The target is a DUF3387 domain-containing protein.

Target sequence: MLNDLLLPMFDDEYYPDVLVAEVRESIKKFAKKVAKSNLSENDIYHFAQETITEINKMKPQFEDLDSSLDDTAADYIAEAMMMVVQDQGYMDIEMEELVATREW

Starting nanobody sequence: QVQLQESGGGLVQAGGSLRLSCAASGFRFPVFSTGWYRQAPGKEREFVAWIYTIGYTNYADSVKGRFTISRDNAKNTVYLQMNSLKPEDTAVYYCARWSFSGGVLDQYWGQGTQVTVSS

In silico complex, binder last:
């Protein structure tokens, strides 16, 4: 699963592959944290906030390459993060909350 | 604009099978992250199954091993194969998809299709 994260975003020419790869690495770190046992929903959202903070820092890099972090990027990233949490059995997580701290 | 159209519901005896279909339009290619929810009389709508854009699937515990979600990309259609049906599976089944628009999550639903499982 981790090597499949964000494949639709890589296929989308609007997003530079090198930056999508960096976003994937941030989501892989999130996946490793979520794989721990005994997590609350608040733990999951805290880890998601850390992940989104890393991605927020990439916004100027996307813009420098004539791209952006937009609603379509939110679709790709939120889906990938939701897939990660549901794979670990967390079925009550709200997709919008996973990416709520985005500045994009 | 997004449109979702369910079909395939009906009346079936316990232990029987049904296949629901959800035809989708207005979504961008490649294939959509789409799923199924259900609502029984007097209950809140509940999650049933989901298929992600890259083909991974998830199921509610109550349907694991009995229900299978699948997708036909050429037809822009998602299916729910329901086997070993029980009376507690009786509900209106809704096809669903979520997408961000204007910075917020929009939820898209079909009209629903009734599934009734008799003892």
């Amino acid at each position: 699963m981790l090597n499949d994260l964000l494949l639709p975003m890589f296929d989308d020419e609007y997003y530079p592959d090198v930056l999508v790869a960096e976003v994937r690495e941030s989501i892989k770190k999130f996946a490793k944290k979520v794989a721990k046992s005994n997590l609350s929903e608040n733990d999951i959202y805290h880890f998601a906030q850390e992940t989104i903070t890393e991605i927020n820092k990439m916004k100027p890099q996307f813009e420098d390459l004539d791209s952006s972090l937009d609603d379509t990027a939110a679709d790709y990233i939120a889906e990938a993060m939701m897939m990660v949490v549901q794979d670990q059995g967390y079925m009550d997580i709200e997709m919008e909350e996973l990416v709520a701290t985005r500045e994009w | 604009q997004v449109q979702l159209q369910e079909s395939g519901g009906g009346l079936v005896q316990a232990g029987g099978s049904l296949r629901l279909s959800c035809a989708a339009s207005g979504f961008r290619f490649p294939v959509f992250s789409t799923g199924w929810y259900r609502q029984a009389p007097g209950k809140e709508r509940e999650f049933v199954a989901w298929i992600y854009t890259i083909g991974y699937t998830n199921y509610a515990d109550s349907v694991k091993g009995r229900f299978t979600i699948s997708r036909d990309n050429a037809k822009n259609t998602v299916y729910l194969q329901m086997n070993s049906l029980k009376p507690e599976d009786t509900a209106v089944y809704y096809c669903a998809r979520w997408s961000f628009s204007g910075g917020v999550l929009d939820q898209y639903w079909g009209q629903g299709t009734q599934v009734t499982v008799s003892s």

All structures and binding effects described here are computed predictions, and none comes from a laboratory measurement.

Round 1. What do the binder mutations S33R and Y56L do to binding?

Prediction: They impair it severely, so the starting design remains the baseline. In that design, S33 in CDR1 only grazes the target's E79, while Y56 in CDR2 rests against the target's M1 and M83. The variant cannot be placed reliably on the target, leaving no new contacts to inspect. Arginine might seem a natural partner for a glutamate, but it may be too bulky here, and leucine may not replace a broad aromatic ring. Either mutation could be responsible.

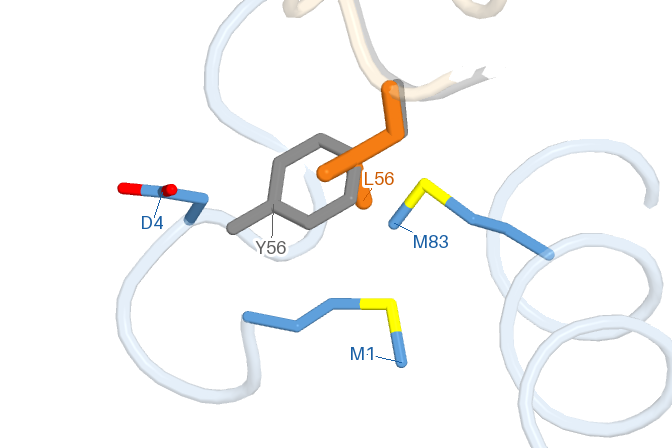
Y56L laid onto the earlier design's pose, with the old side chain in gray, the new one in orange and target residues M1, D4 and M83 in blue. In every panel, a dashed line is a polar contact in that particular model; the text counts only contacts that most of the models share.

Round 2. Would a variant with Y56I and L105A bind more weakly than the baseline, or more strongly?

Prediction: Much more weakly, most likely, and no dependable binding pose emerges. The baseline's L105, in CDR3, lies against the target's M95 and E96, and its backbone hydrogen-bonds to E96. Alanine removes most of that hydrophobic side chain, while position 56 again loses its ring. Both losses could reduce packing, but their effects cannot be separated.

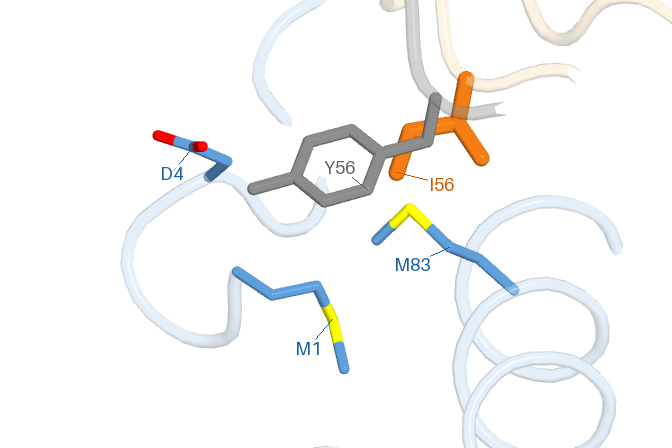
Y56I, shown with target residues M1, D4 and M83.

Round 3. You need a binder at least as good as the baseline. Does Y52F clear that bar?

Prediction: Yes, and it is expected to surpass it. Y52 in CDR2 sits on the target's helical residues E79, M82 and M83 and hydrogen-bonds to Q86. Phenylalanine lacks the hydroxyl and gives up that bond, yet packs against all four residues. The ring seems to be what matters, and the hydrogen bond may not repay the cost of taking a hydroxyl out of water. Y52F joins the baseline.

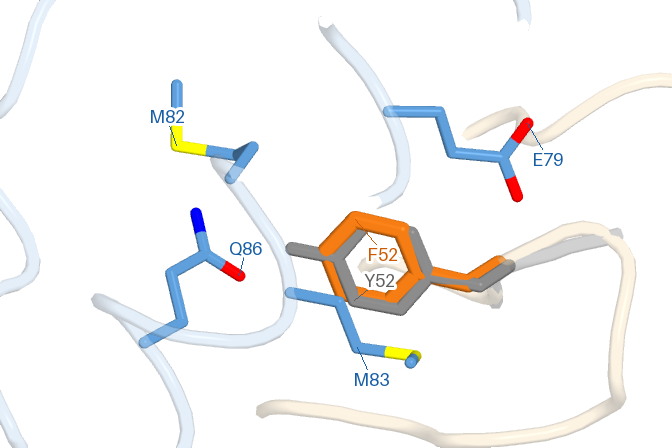
Y52F, shown with target residues E79, M82, M83 and Q86.

Round 4. Briefly, how does T34S affect binding?

Prediction: It has essentially no effect. Neither threonine nor serine at this CDR1 position keeps a lasting contact with the target. Elsewhere, the binder's Y56 gains a hydrogen bond to the target's D4, while F52 loses touch with the target's Q86, and F100's packing and L105's backbone bond to the target's E96 disappear. These shifts apparently add up to little, and T34 stays.

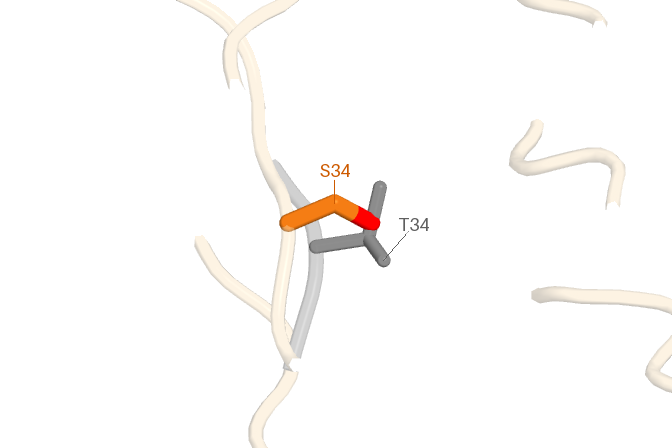
T34S, with no target residue near enough to be drawn.

Round 5. Would F52L weaken or strengthen binding relative to the baseline?

Prediction: It most likely weakens it greatly. The baseline's F52 spans the target's E79, M82, M83 and Q86, whereas the leucine variant finds no convincing placement. Being hydrophobic appears insufficient here. A flat aromatic face, which generally pairs well with methionine, probably covers this patch better than a smaller, branched side chain. F52 is kept.

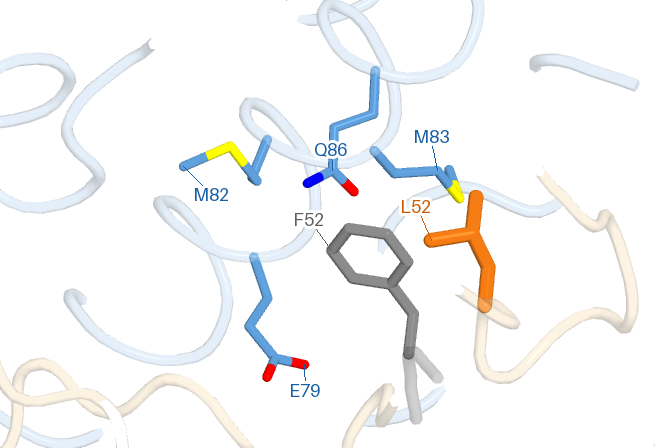
F52L, shown with target residues E79, M82, M83 and Q86.

Round 6. Is a G102H variant at least as good as the baseline?

Prediction: Yes, its computed binding is about equal. G102 in CDR3 hydrogen-bonds to the target's D71 through its backbone, and histidine does the same, which may explain why a larger side chain is tolerated. The binder's Y56 also picks up a hydrogen bond to the target's D4. With no clear gain, the mutation is not carried forward.

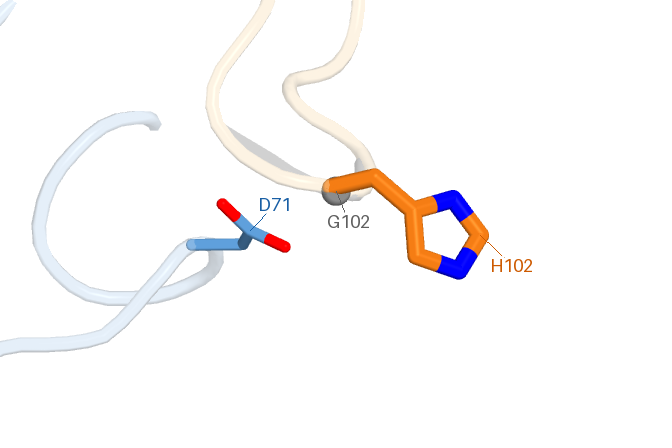
G102H, shown with target residue D71.

Round 7. What happens to binding with I54K and N58T together?

Prediction: It drops sharply, and the baseline stands. Both positions lie in CDR2, where I54 nestles against the target's D4, P8 and M83, and N58 hydrogen-bonds to the target's Q86 and touches M91. The variant has no trustworthy pose. Lysine may bring a charge into a partly greasy site, and branched threonine may lack asparagine's reach, but neither is tested alone.

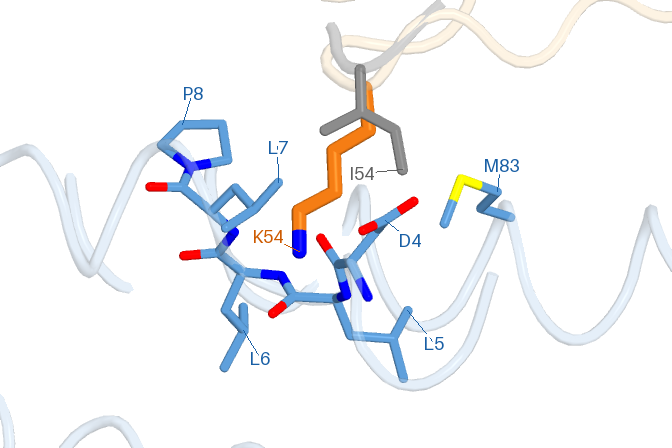
I54K laid onto the earlier design's pose, with target residues D4, L5, L6, L7, P8 and M83.

Round 8. Would I54Y with G102H bind more weakly than the baseline, or more strongly?

Prediction: More weakly, most likely, so neither is adopted. The binder's Y54 still touches the target's P8, adds L7 and hydrogen-bonds to D11, but gives up isoleucine's contacts with D4 and M83. H102 keeps the backbone bond to the target's D71. Since G102H alone is neutral, I54Y is the likelier cause, suggesting that a new hydrogen bond does not make up for isoleucine's compact fit.

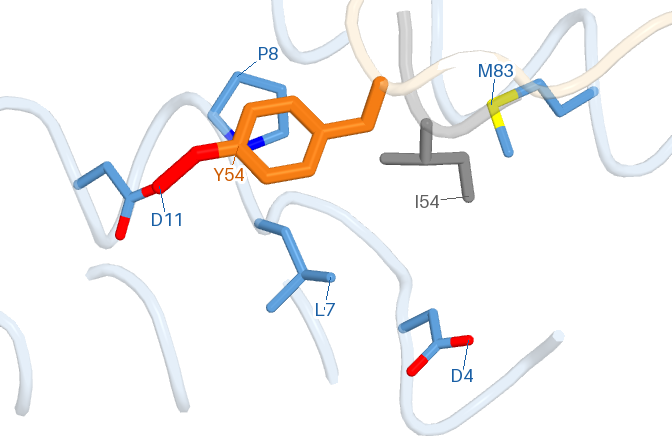
I54Y, shown with target residues D4, L7, P8, D11 and M83.

Round 9. Does a variant carrying R28T and N58V meet the standard of the baseline?

Prediction: No, its modelled binding falls far short, and both are discarded. R28 in CDR1 forms a salt bridge with the target's D75, while threonine makes no stable contact. At binder position 58, valine still touches the target's Q86 but loses the hydrogen bond to it and the contact with M91. The binder shifts, breaking its S99 and L105 hydrogen bonds to the target's D75 and E96 and parting F52 from the target's Q86. Losing either polar anchor could set off this movement.

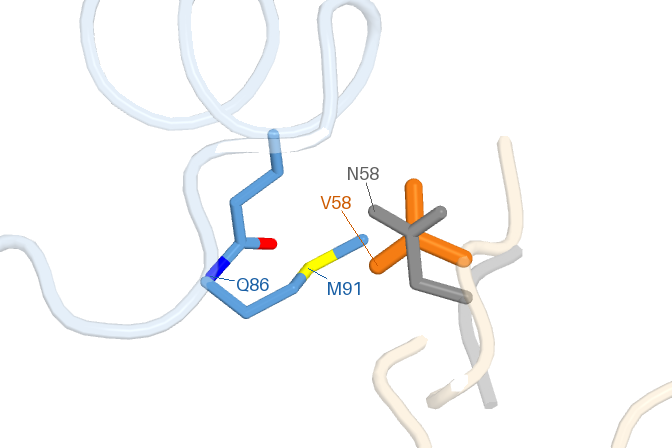
N58V, shown with target residues Q86 and M91.

Round 10. In short, what do F29I and F100E do to binding?

Prediction: They impair it heavily, leaving no credible pose and an unchanged baseline. F29 in CDR1 normally leans on the target's T72 and Y76. F100 in CDR3 is surrounded by the target's D71, A74, D75, A78, E96, V99 and R102. Glutamate there would remove the ring and place a negative charge among acidic residues. That is a plausible cause, although F29I may contribute.

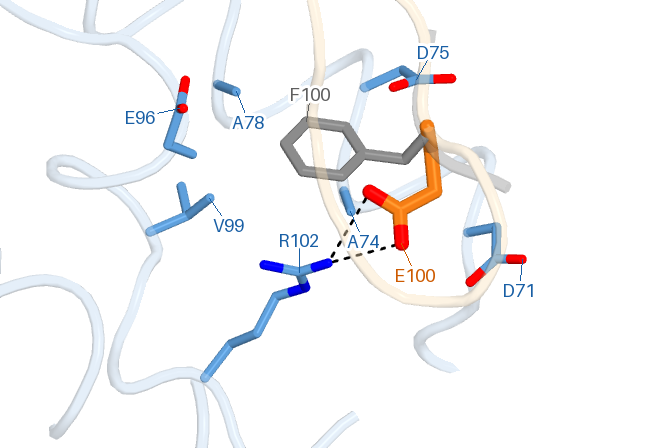
F100E, shown with target residues D71, A74, D75, A78, E96, V99 and R102.

Round 11. Would I54R make a weaker binder than the baseline, or a stronger one?

Prediction: A far weaker one, most likely. Isoleucine's fit against the target's D4, P8 and M83 gives way to a complex with no settled arrangement. Although that aspartate offers an opposite charge, the proline and methionine probably favor a compact nonpolar neighbor. This reading also fits the lysine and tyrosine variants, and I54 stays.

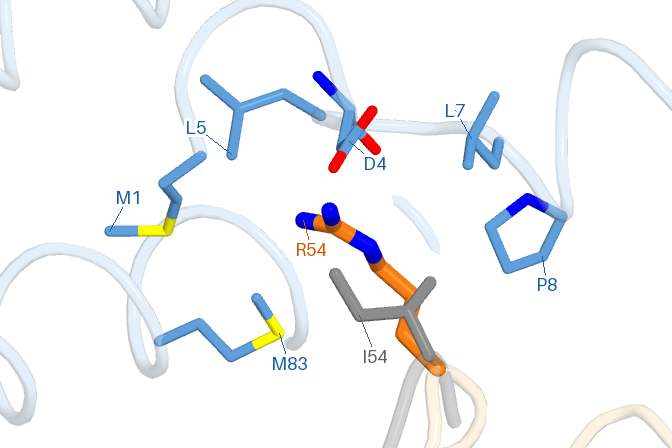
I54R, shown with target residues M1, D4, L5, L7, P8 and M83.

Round 12. You want to match or beat the baseline. Do F52Y and V104L together manage it?

Prediction: No, the pair is expected to fall short and is dropped. The binder's Y52 again trades packing against the target's Q86 for a hydrogen bond. Position 104 in CDR3 only brushes the target's E96 and R102 with either side chain, though the binder's F100 loses contact with E96. Given round 3, the restored hydroxyl is the likelier cause.

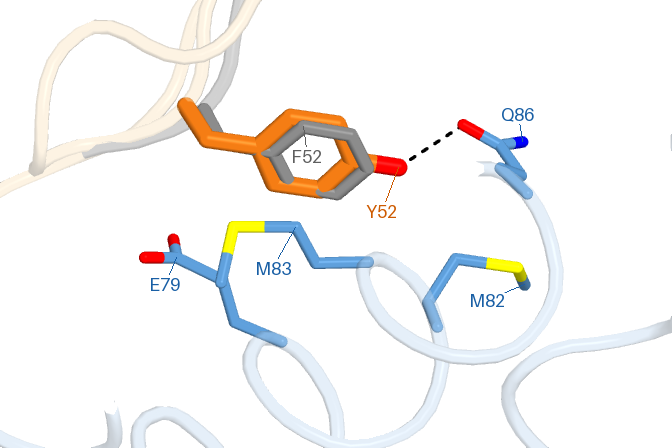
F52Y, shown with target residues E79, M82, M83 and Q86.

Round 13. How does binding respond to F29N with S33G?

Prediction: It improves, and both CDR1 mutations enter the baseline. Where F29 lies against the target's T72 and Y76, N29 touches Y76 and hydrogen-bonds to it. Where S33 presses on the target's E79, G33 bonds to it through the backbone. The binder's R28 also gains packing and a hydrogen bond to the backbone of the target's D71. In exchange, the binder's F52, T53 and S99 lose interactions with the target's Q86, P8 and D75, respectively. Smaller residues may let the loop settle better, but neither mutation can be credited alone.

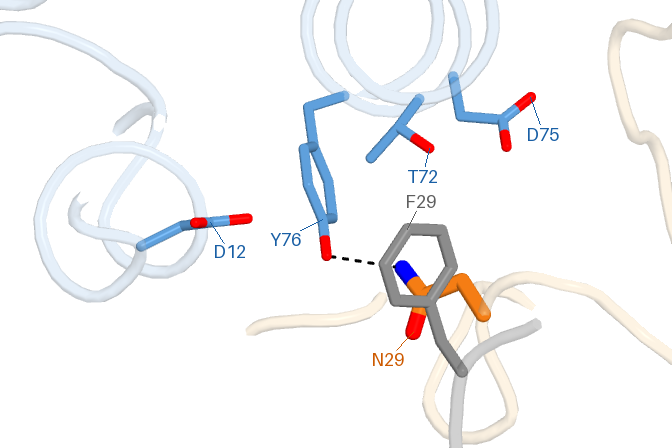
F29N, shown with target residues D12, T72, D75 and Y76.

Round 14. Would F52S with S101R bind more weakly or more strongly than this baseline?

Prediction: Much more weakly, most likely, so neither is kept. The contacts do not readily explain it. S52 touches the target's E79 and M83 as F52 does, and the binder's W50 now reaches both too. In CDR3, serine and arginine at 101 alike only skim the target's D71. Loss of the ring's broad surface is a reasonable suspicion, given F52L.

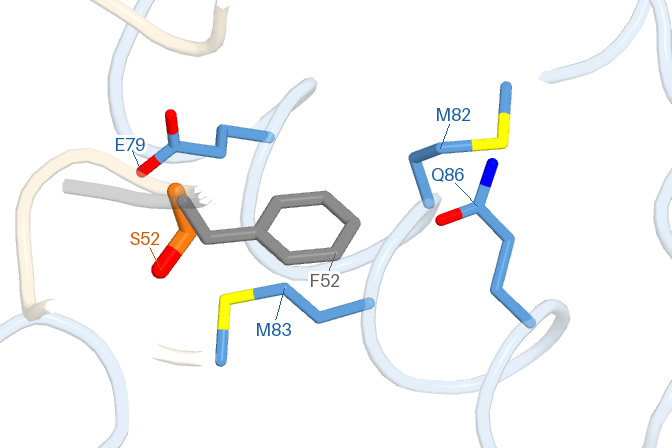
F52S, shown with target residues E79, M82, M83 and Q86.

Round 15. Does the combination of N58Y and W98F reach the bar set by the baseline?

Prediction: Yes, its computed binding exceeds it, and both are carried forward. The binder's N58 bonds to the target's Q86 and touches M91. Tyrosine spreads across the target's M83, Q86, D87 and M91, hydrogen-bonding to D87 instead. In CDR3, F98 keeps tryptophan's contact with the target's M95.

The binder's F47 and F52 also gain contact with the target's Q86, and Y56 with its D4, while a few interactions lapse, including R28's bond to the target's D71. The wider coverage by Y58 is an appealing explanation, although W98F may share the credit.

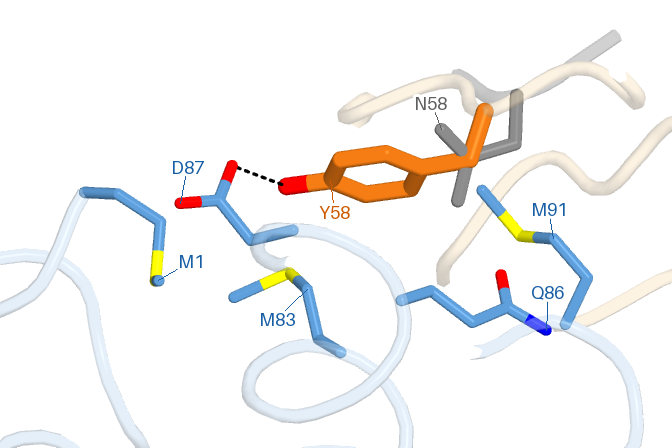
N58Y, shown with target residues M1, M83, Q86, D87 and M91.

Round 16. What is the effect of F52Y and Y56F on binding?

Prediction: They impair it, and the baseline holds. In effect, a hydroxyl moves between two binder rings. Y52 adds a hydrogen bond to the target's Q86, while F56 stays against the target's M1, D4 and M83 but cannot bond to D4. The binder's F47 and F98 lose contact with the target's Q86 and M95, and F32 gains contact with its E79. The result agrees with the earlier preference for F52, so the value of Y56's hydroxyl remains uncertain.

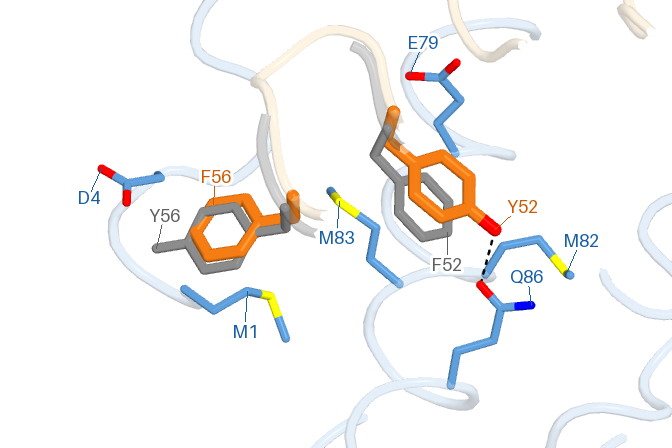
F52Y and Y56F, shown with target residues M1, D4, E79, M82, M83 and Q86.

The best design overall comes from round 15 and carries F29N, S33G, Y52F, N58Y and W98F. It is predicted to bind far better than the starting nanobody, with a confidently modelled interface.

Final sequence: QVQLQESGGGLVQAGGSLRLSCAASGFRNPVFGTGWYRQAPGKEREFVAWIFTIGYTYYADSVKGRFTISRDNAKNTVYLQMNSLKPEDTAVYYCARFSFSGGVLDQYWGQGTQVTVSS

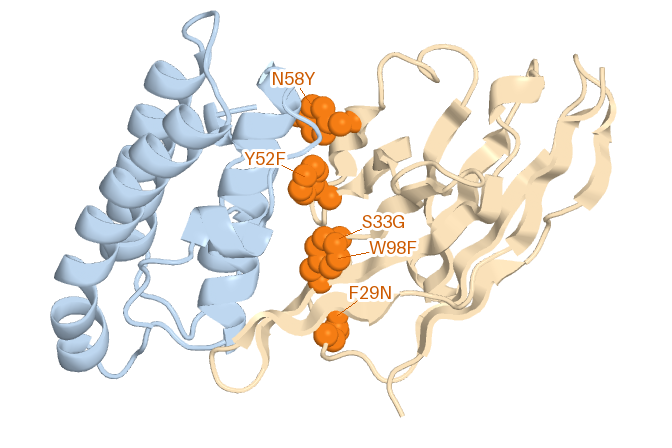
The whole final complex, with the target in pale blue, the binder in pale orange and side chains that differ from the start as orange spheres.

For this target, the predictions favor an aromatic CDR2 covering the methionine-rich surface around the target's M83. That means phenylalanine at binder position 52, a compact isoleucine at 54, and tyrosines at 56 and 58, which combine packing with hydrogen bonds to the target's D4 and D87. In CDR3, F100 fills the site around the target's A74, A78 and V99, while F98 and L105 cover its M95.

The modelled polar anchors are the binder's R28 to the target's D75, T53 to its E79, and the backbone at 102 and 103 to its D71. Asparagine at 29 and glycine at 33 are favored as a pair.

The predictions argue most directly against removing the ring or adding a hydroxyl at 52, and against large or charged residues at 54. Paired mutations also caution against aliphatic residues at 56, short branched ones at 58, an acid at 100, and trimming R28 or L105. Although the target is acidic, no variant that introduces lysine or arginine is predicted to bind better, so shape and packing look like safer guides than charge alone.